# A nanobody against a RidA family protein

The target was a RidA family protein from Bacteroidota. The site spanned a loop near its N terminus, one face of a helix, and the loop following that helix.

Target sequence: MSDQINYINPEGLFKSPAFSQAVTVQGKGKTIYIGGQNAADAEAKLVGCDDIGKQTEQAMKNIQLILEACGAGFQHLVKMTIFMVDGQDVMKGFEASQKFLGQSKNPPAVSVVKVAALGRPEYLVEIEGIAFLPE

Starting nanobody: QVQLVESGGGLVQAEGSLRLSCLVSGDLGSRYILGWYRQAPGKQREFVARIDGDSDTEYADSVRGRFTISKDNSKKTLYLQMGSLQPEDTAVYYCRLDVLGAYWGQGTQVTVSS

The two are predicted to dock like this:
């Protein structure tokens, strides 16, 4: 039981199983700021050319590695922000992410933003996050 | 793109049964809430039933005990088994999916004759 993390979905707002409207964190623990992940492997090689689903899968694998290095897992995510190149199918990205996120009962707060481009022209998606690991 | 396609509506006599189906063009995963709504002529659309990713169900009082919602994830299909149908159940029945937003099907007509 952890009273330190609460998922807030007020009456009067749309209720989605894919995200929480807010997540509150209080008390002692480790806050993990996860830098933006693109579909680049350990050698900075693109994975999933022209394929938003494959690029999302690789970005999520990168986030998994970061969380594990911090002693955390996807259940500790409290916020995600997804930057997606305009024209890409958000649902294909969402579906690709579900093998990583779909096991958590309480989803993080989520923003999805369409952008004109990312740091390299071949990147279709960038995912950053915040996690919290209670003591 | 998410698409919802209802089928199984039609004309049925009072006390009869129908089974509605809704084919979903996405994975029926733990992050999807699926439901049925209905709209009679001149009335507002009203909730009928919903089922979440854990297969927990909720029903409107007017249909509890007569209708059963279920899903088959392998067939990507939501069902509504309607029994003991009454003329008051006459409506267009809509499939709804809640995920990144709310998605609706085009509806299927159910007409219950006395």
């Amino acid at each position: 039981m952890s009273d330190q993390i609460n998922y807030i979905n007020p009456e009067g707002l749309f209720k989605s199983p894919a995200f929480s409207q807010a997540v509150t964190v209080q008390g002692k623990g480790k806050t993990i700021y996860i830098g933006g992940q693109n579909a680049a492997d350990a050698e900075a090689k693109l994975v999933g050319c022209d394929d938003i689903g494959k690029q999302t899968e690789q970005a999520m694998k990168n986030i998994q590695l970061i969380l594990e290095a911090c002693g955390a897992g996807f259940q500790h995510l409290v916020k995600m922000t997804i930057f997606m190149v305009d024209g890409q199918d958000v649902m294909k990205g969402f579906e690709a992410s579900q093998k990583f996120l779909g096991q958590s009962k309480n989803p993080p707060a989520v923003s999805v933003v369409k952008v004109a481009a990312l740091g390299r022209p071949e990147y279709l998606v960038e995912i950053e996050g915040i996690a919290f690991l209670p003591e | 793109q998410v698409q919802l396609v209802e089928s199984g509506g039609g004309l049925v006599q009072a006390e009869g049964s129908l089974r509605l189906s809704c084919l979903v063009s996405g994975d029926l995963g733990s992050r999807y809430i699926l439901g049925w709504y209905r709209q009679a002529p001149g009335k507002q659309r009203e909730f009928v039933a919903r089922i979440d990713g854990d297969s927990d169900t909720e029903y409107a009082d007017s249909v509890r005990g007569r209708f059963t919602i279920s899903k088959d994830n392998s067939k990507k299909t939501l069902y509504l088994q309607m029994g003991s149908l009454q003329p008051e159940d006459t409506a267009v029945y809509y499939c709804r999916l809640d995920v990144l937003g709310a998605y609706w099907g085009q509806g299927t007509q159910v007409t219950v004759s006395s």

Numbering runs sequentially along each chain, without antibody conventions. No binder here was made or assayed; all structures and binding effects were computed. Each mutant was built from, and compared with, the best nanobody so far, called the parent.

## The rim of the site

The first mutation, Ser55Asp, replaced a CDR2 serine that had no lasting target contact. The predicted outcome was a gain in binding, and this mutant became the parent. Asp55 made no stable contact either. Its negative charge may have suited nearby target Lys105, but the contacts did not explain the gain.

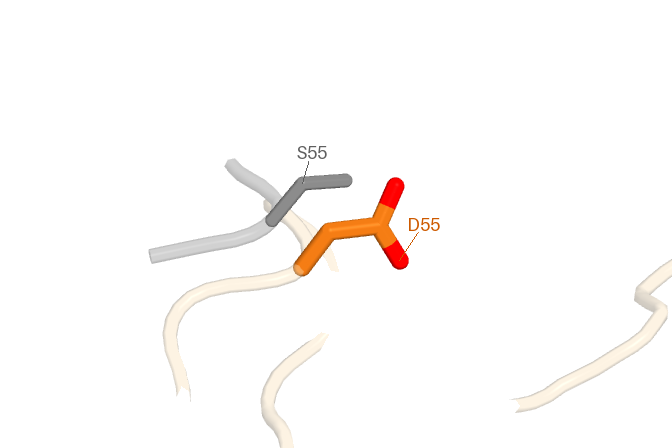
Ser55Asp, with the old side chain gray and the new one orange; target residues, blue in other close-ups, are too distant to be drawn. Dashes in these pictures mark polar contacts in a single prediction; the text follows the consensus of the predictions, so the two can differ.

Ala102Tyr enlarged a CDR3 residue that grazed target Phe14. The modelled hold on the target loosened. The tyrosine packed against Phe14, but binder Asp98 stopped doing so, suggesting that the ring displaced a useful contact.

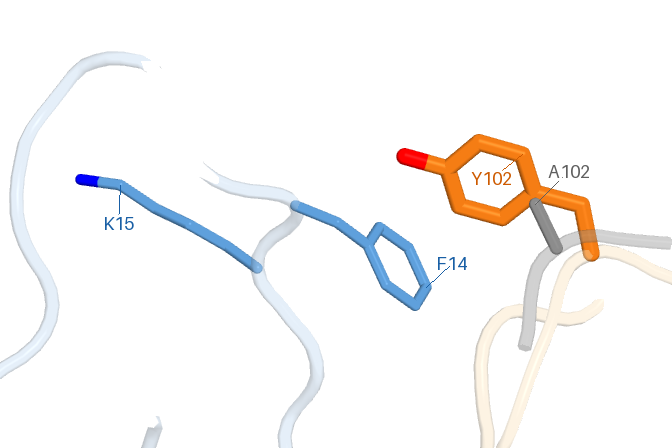
Ala102Tyr beside target Phe14 and Lys15.

Gly29Glu altered a CDR1 glycine that brushed target Gln98. With glutamate there, predicted affinity fell. No reliable binding pose emerged; perhaps the loop needed glycine's small size or backbone freedom.

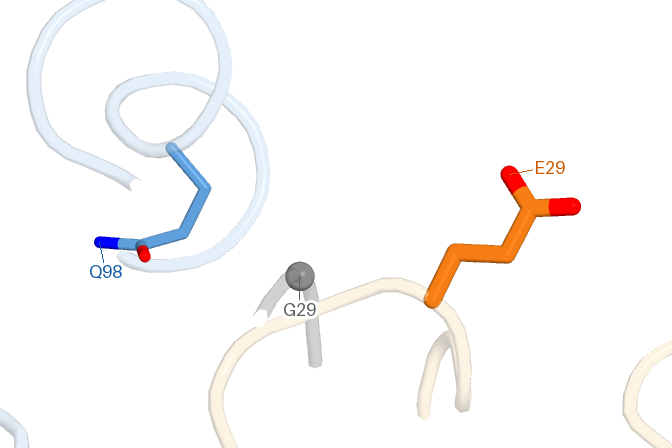
Gly29Glu beside target Gln98.

Ser30Lys and Tyr103Val came together, replacing a CDR1 serine that rested on target Gln103 and a CDR3 tyrosine that lay against target Met91. The computed complex was much weaker, and its arrangement uncertain. Lysine may have crowded the interface, or valine may have left the methionine uncovered, but the pair could not be separated.

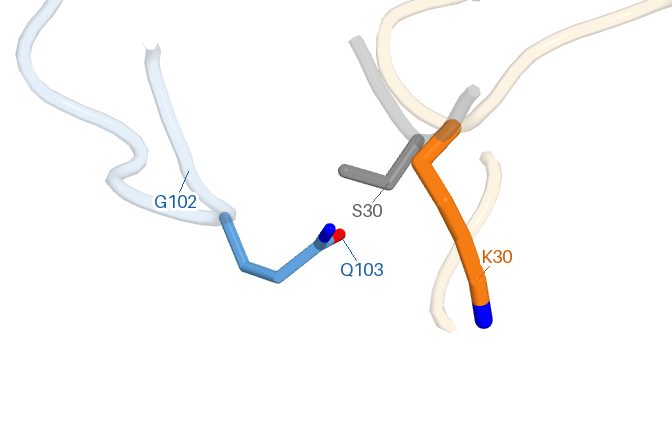
Ser30Lys beside target Gly102 and Gln103.

Leu28Met changed a CDR1 leucine in light contact with target Met91, Phe94 and Gln98. Its predicted affinity was lower than the parent's. The mutant could not be placed with confidence, so one can only guess that branched leucine supported the loop better than flexible methionine.

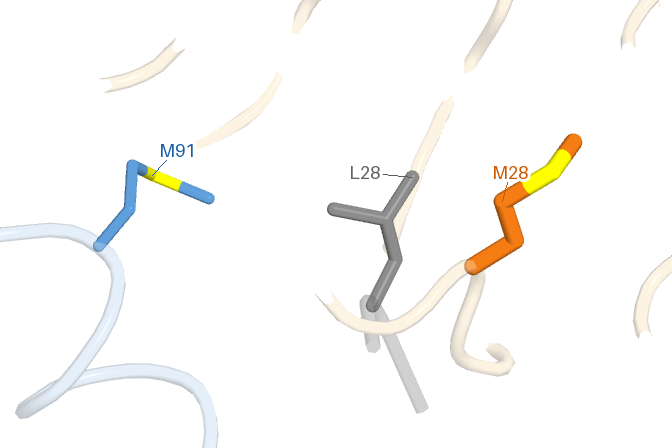
Leu28Met beside target Met91.

Asp56Gly removed a CDR2 side chain that only skimmed target Lys105. Expected affinity was essentially unaltered, and the parent was retained. Glycine made no steady contact, suggesting that the aspartate had contributed little.

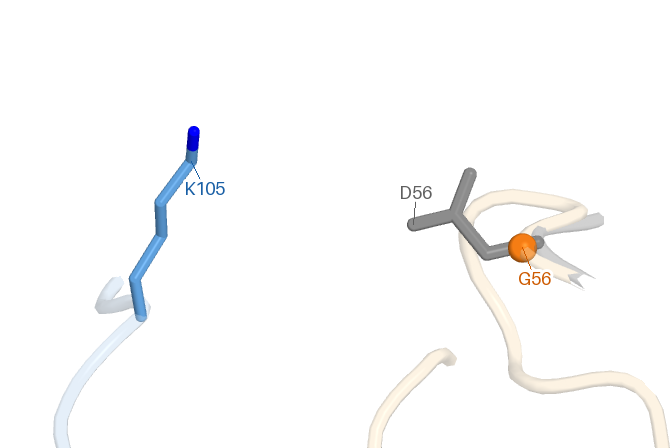
Asp56Gly beside target Lys105.

## Between the N-terminal loop and the helix

Ile33Gly and Val99Phe were introduced together. In CDR1, Ile33 had leaned on target Pro17; in CDR3, Val99 had packed against target Met91 and Phe94 while its backbone hydrogen-bonded to target Ser16. The predicted outcome was a large gain in binding, and the double mutant became the parent.

Phe99 kept valine's contacts and also reached target Ala18 and Val90, whereas Gly33 hardly met Pro17. Binder Ser30 settled against target Phe94 and Gln98, and the backbone of binder Arg31 hydrogen-bonded to that glutamine. The ring plausibly filled a hydrophobic recess between loop and helix, and losing the isoleucine may have let CDR1 shift. This mutant alone could not apportion the credit.

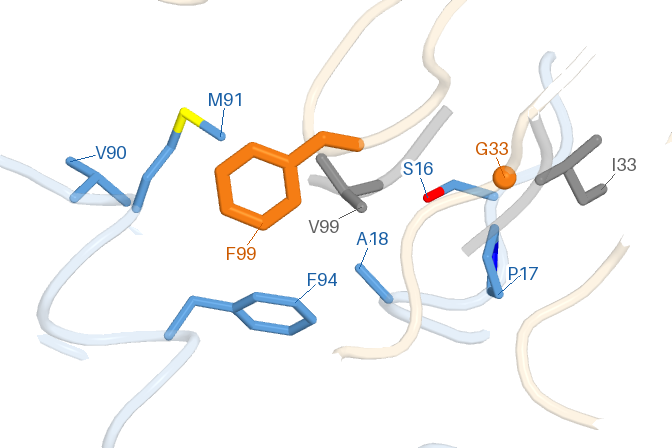
Val99Phe and Ile33Gly with target Ser16, Pro17, Ala18, Val90, Met91 and Phe94.

Arg31Asn shortened a CDR1 residue that packed against target Pro17 and Lys105 and hydrogen-bonded to target Gln98 and Ser104. The modelled hold was neither tighter nor looser, so arginine stayed. Asparagine preserved those hydrogen bonds, added one to the Pro17 backbone and rested on target Gln103, while binder Asp52 and Asp56 formed salt bridges with Lys105. One polar network apparently substituted for another.

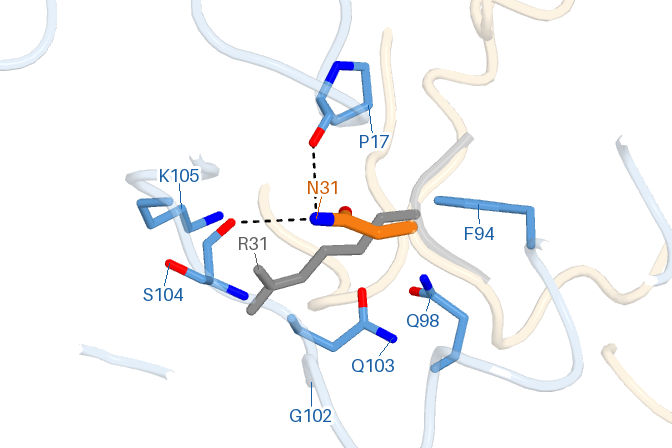
Arg31Asn among target Pro17, Gln98, Gln103, Ser104 and Lys105.

Phe99Leu replaced the ring lying against target Ala18, Val90, Met91 and Phe94. With leucine in the binder, predicted affinity fell sharply. The Ser16 hydrogen bond and the packing on Met91 and Phe94 survived, but Ala18 and Val90 were out of reach, and binder Ser30 and Arg31 lost contacts with the helix. This isolated position 99 and suggested that hydrophobicity alone was insufficient there.

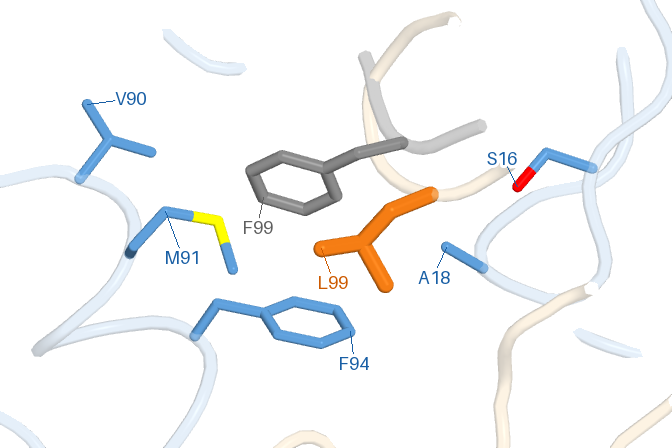
Phe99Leu with target Ser16, Ala18, Val90, Met91 and Phe94.

## Around target Phe14

Arg96Pro changed a residue at the base of CDR3 that just reached target Phe14. The computed complex was much weaker, with no dependable pose. Proline restricts the backbone and lacks an amide hydrogen, so it may have distorted the strand leading into the loop.

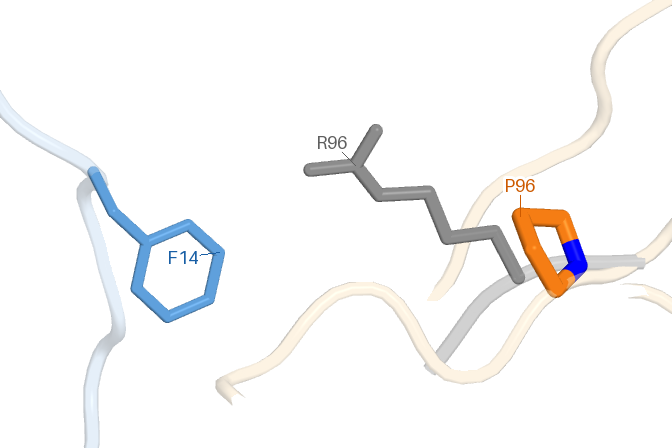
Arg96Pro, laid onto the parent's pose, beside target Phe14.

Ser30Thr was paired with Gly101Trp. The serine had packed against target Phe94 and Gln98, and the CDR3 glycine had grazed target Phe14. Predicted affinity was far below the parent's, and the binding geometry was unresolved. Threonine's extra methyl might have crowded the helix, or tryptophan might have disrupted the CDR3 turn; neither was tried alone.

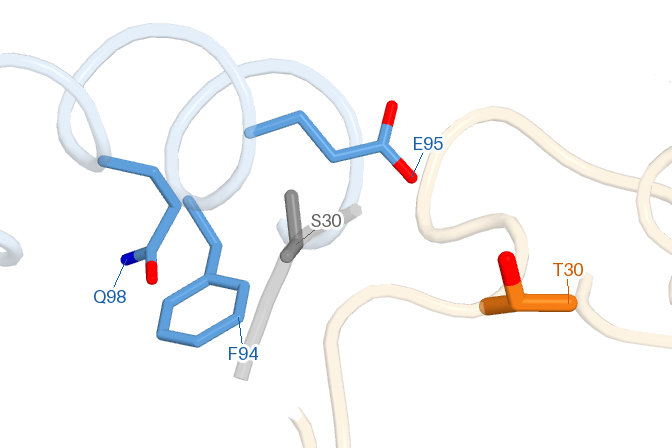
Ser30Thr, laid onto the parent's pose, beside target Phe94, Glu95 and Gln98.

Asp98Ser and Leu100Asp altered CDR3 residues that rested on target Phe14 and Val112, respectively. Expected affinity was severely compromised, and no trustworthy pose was found. Placing a carboxylate against a nonpolar valine was probably costly, though losing Asp98 may also have mattered.

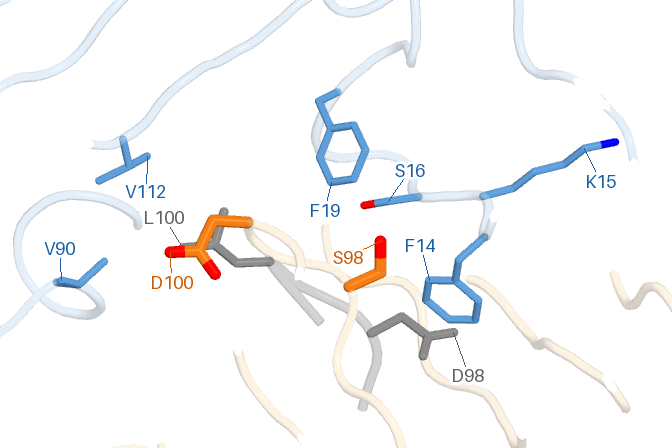
Asp98Ser and Leu100Asp with target Phe14, Ser16, Phe19, Val90 and Val112.

Asp98Ile changed only the aspartate lying against target Phe14. The predicted outcome was a large loss of binding. Isoleucine packed on both Phe14 and Ser16, and binder Leu100 reached target Phe19, although binder Ser30 left target Gln98. These contacts did not readily explain the loss; aspartate may have helped to shape CDR3.

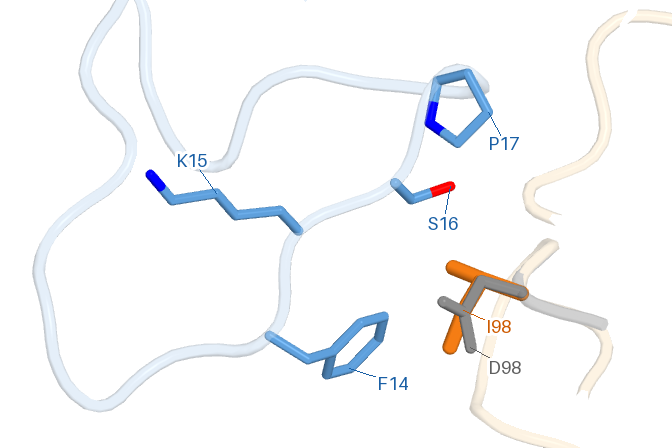
Asp98Ile beside target Phe14, Lys15, Ser16 and Pro17.

## CDR2 and the centre of the site

Thr57Pro replaced a CDR2 threonine with no persistent target contact. The modelled hold tightened, and this mutant became the parent. Proline also stayed clear of the target, but binder Gly29 and Arg31 gained hydrogen bonds with target Gln103. Stiffening CDR2 may have indirectly helped to position CDR1.

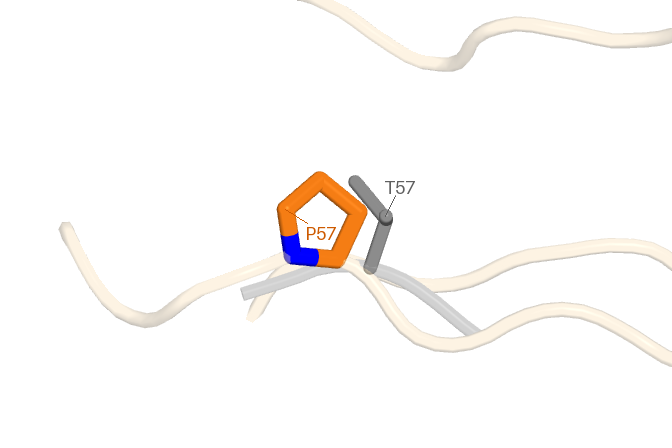
Thr57Pro, with no target residue near enough to be drawn.

Phe99Met again replaced the ring spanning target Ala18, Val90, Met91 and Phe94. With methionine there, predicted affinity dropped steeply. Like leucine, it kept Ser16, Met91 and Phe94 but missed Ala18 and Val90. CDR1 also rearranged, losing its hydrogen bonds to target Gln103. A flexible chain seemed a poor substitute for a broad, flat ring.

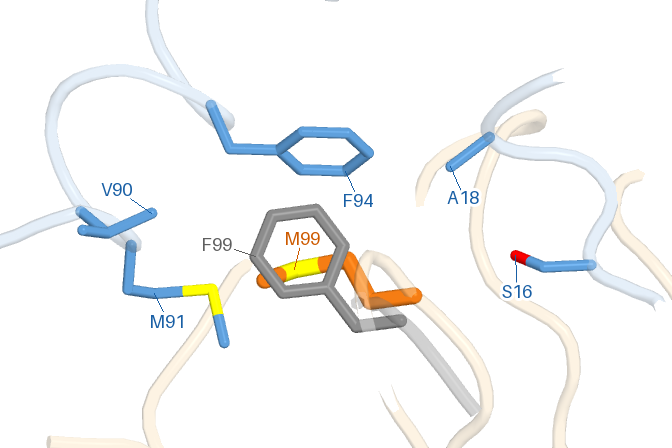
Phe99Met with target Ser16, Ala18, Val90, Met91 and Phe94.

Arg50Phe and Phe99Tyr combined a change to a CDR2 arginine that brushed target Pro17 with a hydroxyl on the ring packed between loop and helix. The computed complex was much weaker and lacked a credible pose. Burying the hydroxyl near target Ala18 and Val90 may have been unfavorable, but Arg50Phe could equally have been responsible.

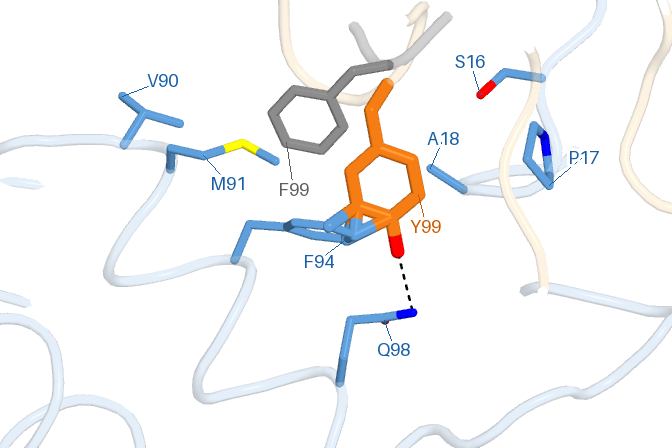
Phe99Tyr with target Ser16, Ala18, Val90, Met91 and Phe94.

## The whole interface

The best design carried Ile33Gly, Ser55Asp, Thr57Pro and Val99Phe. It was predicted to bind far better than the starting nanobody, with a confidently modelled interface.

Final nanobody: QVQLVESGGGLVQAEGSLRLSCLVSGDLGSRYGLGWYRQAPGKQREFVARIDGDDDPEYADSVRGRFTISKDNSKKTLYLQMGSLQPEDTAVYYCRLDFLGAYWGQGTQVTVSS

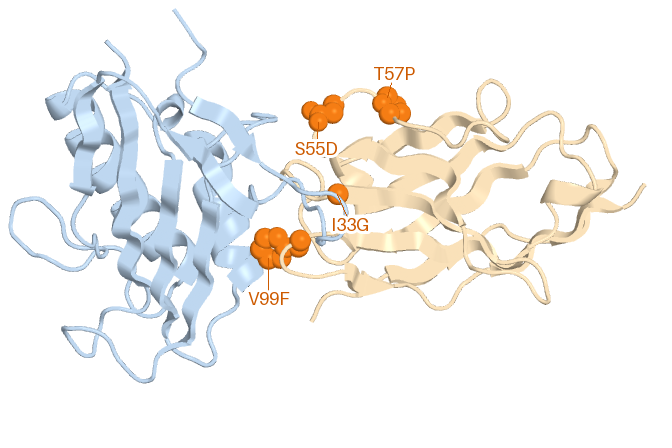
The final complex, with the target pale blue, the binder pale orange and side chains that differ from the start shown as orange spheres.

Above all, the predictions favored phenylalanine at binder position 99, packed against target Ala18, Val90, Met91 and Phe94, with its backbone hydrogen-bonded to Ser16. Beside it, they favored aspartate at 98 against target Phe14 and were consistent with nonpolar leucine at 100 against target Phe19 and Val112.

In CDR1, the favored design kept Leu28, the small Gly29 and Ser30, and Tyr32 against target Met91, Phe94 and Glu95, with Gly33 accompanying Phe99. Position 31 accepted either arginine or asparagine as a hydrogen-bonding partner for the target's Gln98 to Lys105 stretch. In CDR2, the predictions favored Asp55, which finally rested on target Lys105, and Pro57, which lay away from the target.

They disfavored aliphatic replacements for Phe99, isoleucine at 98, proline at 96, methionine at 28, glutamate at 29 and tyrosine at 102. Larger residues at 30 or 101, serine at 98, a charge at 100, valine at 103, phenylalanine at 50 and tyrosine at 99 were also suspect, but only on the evidence of paired mutations.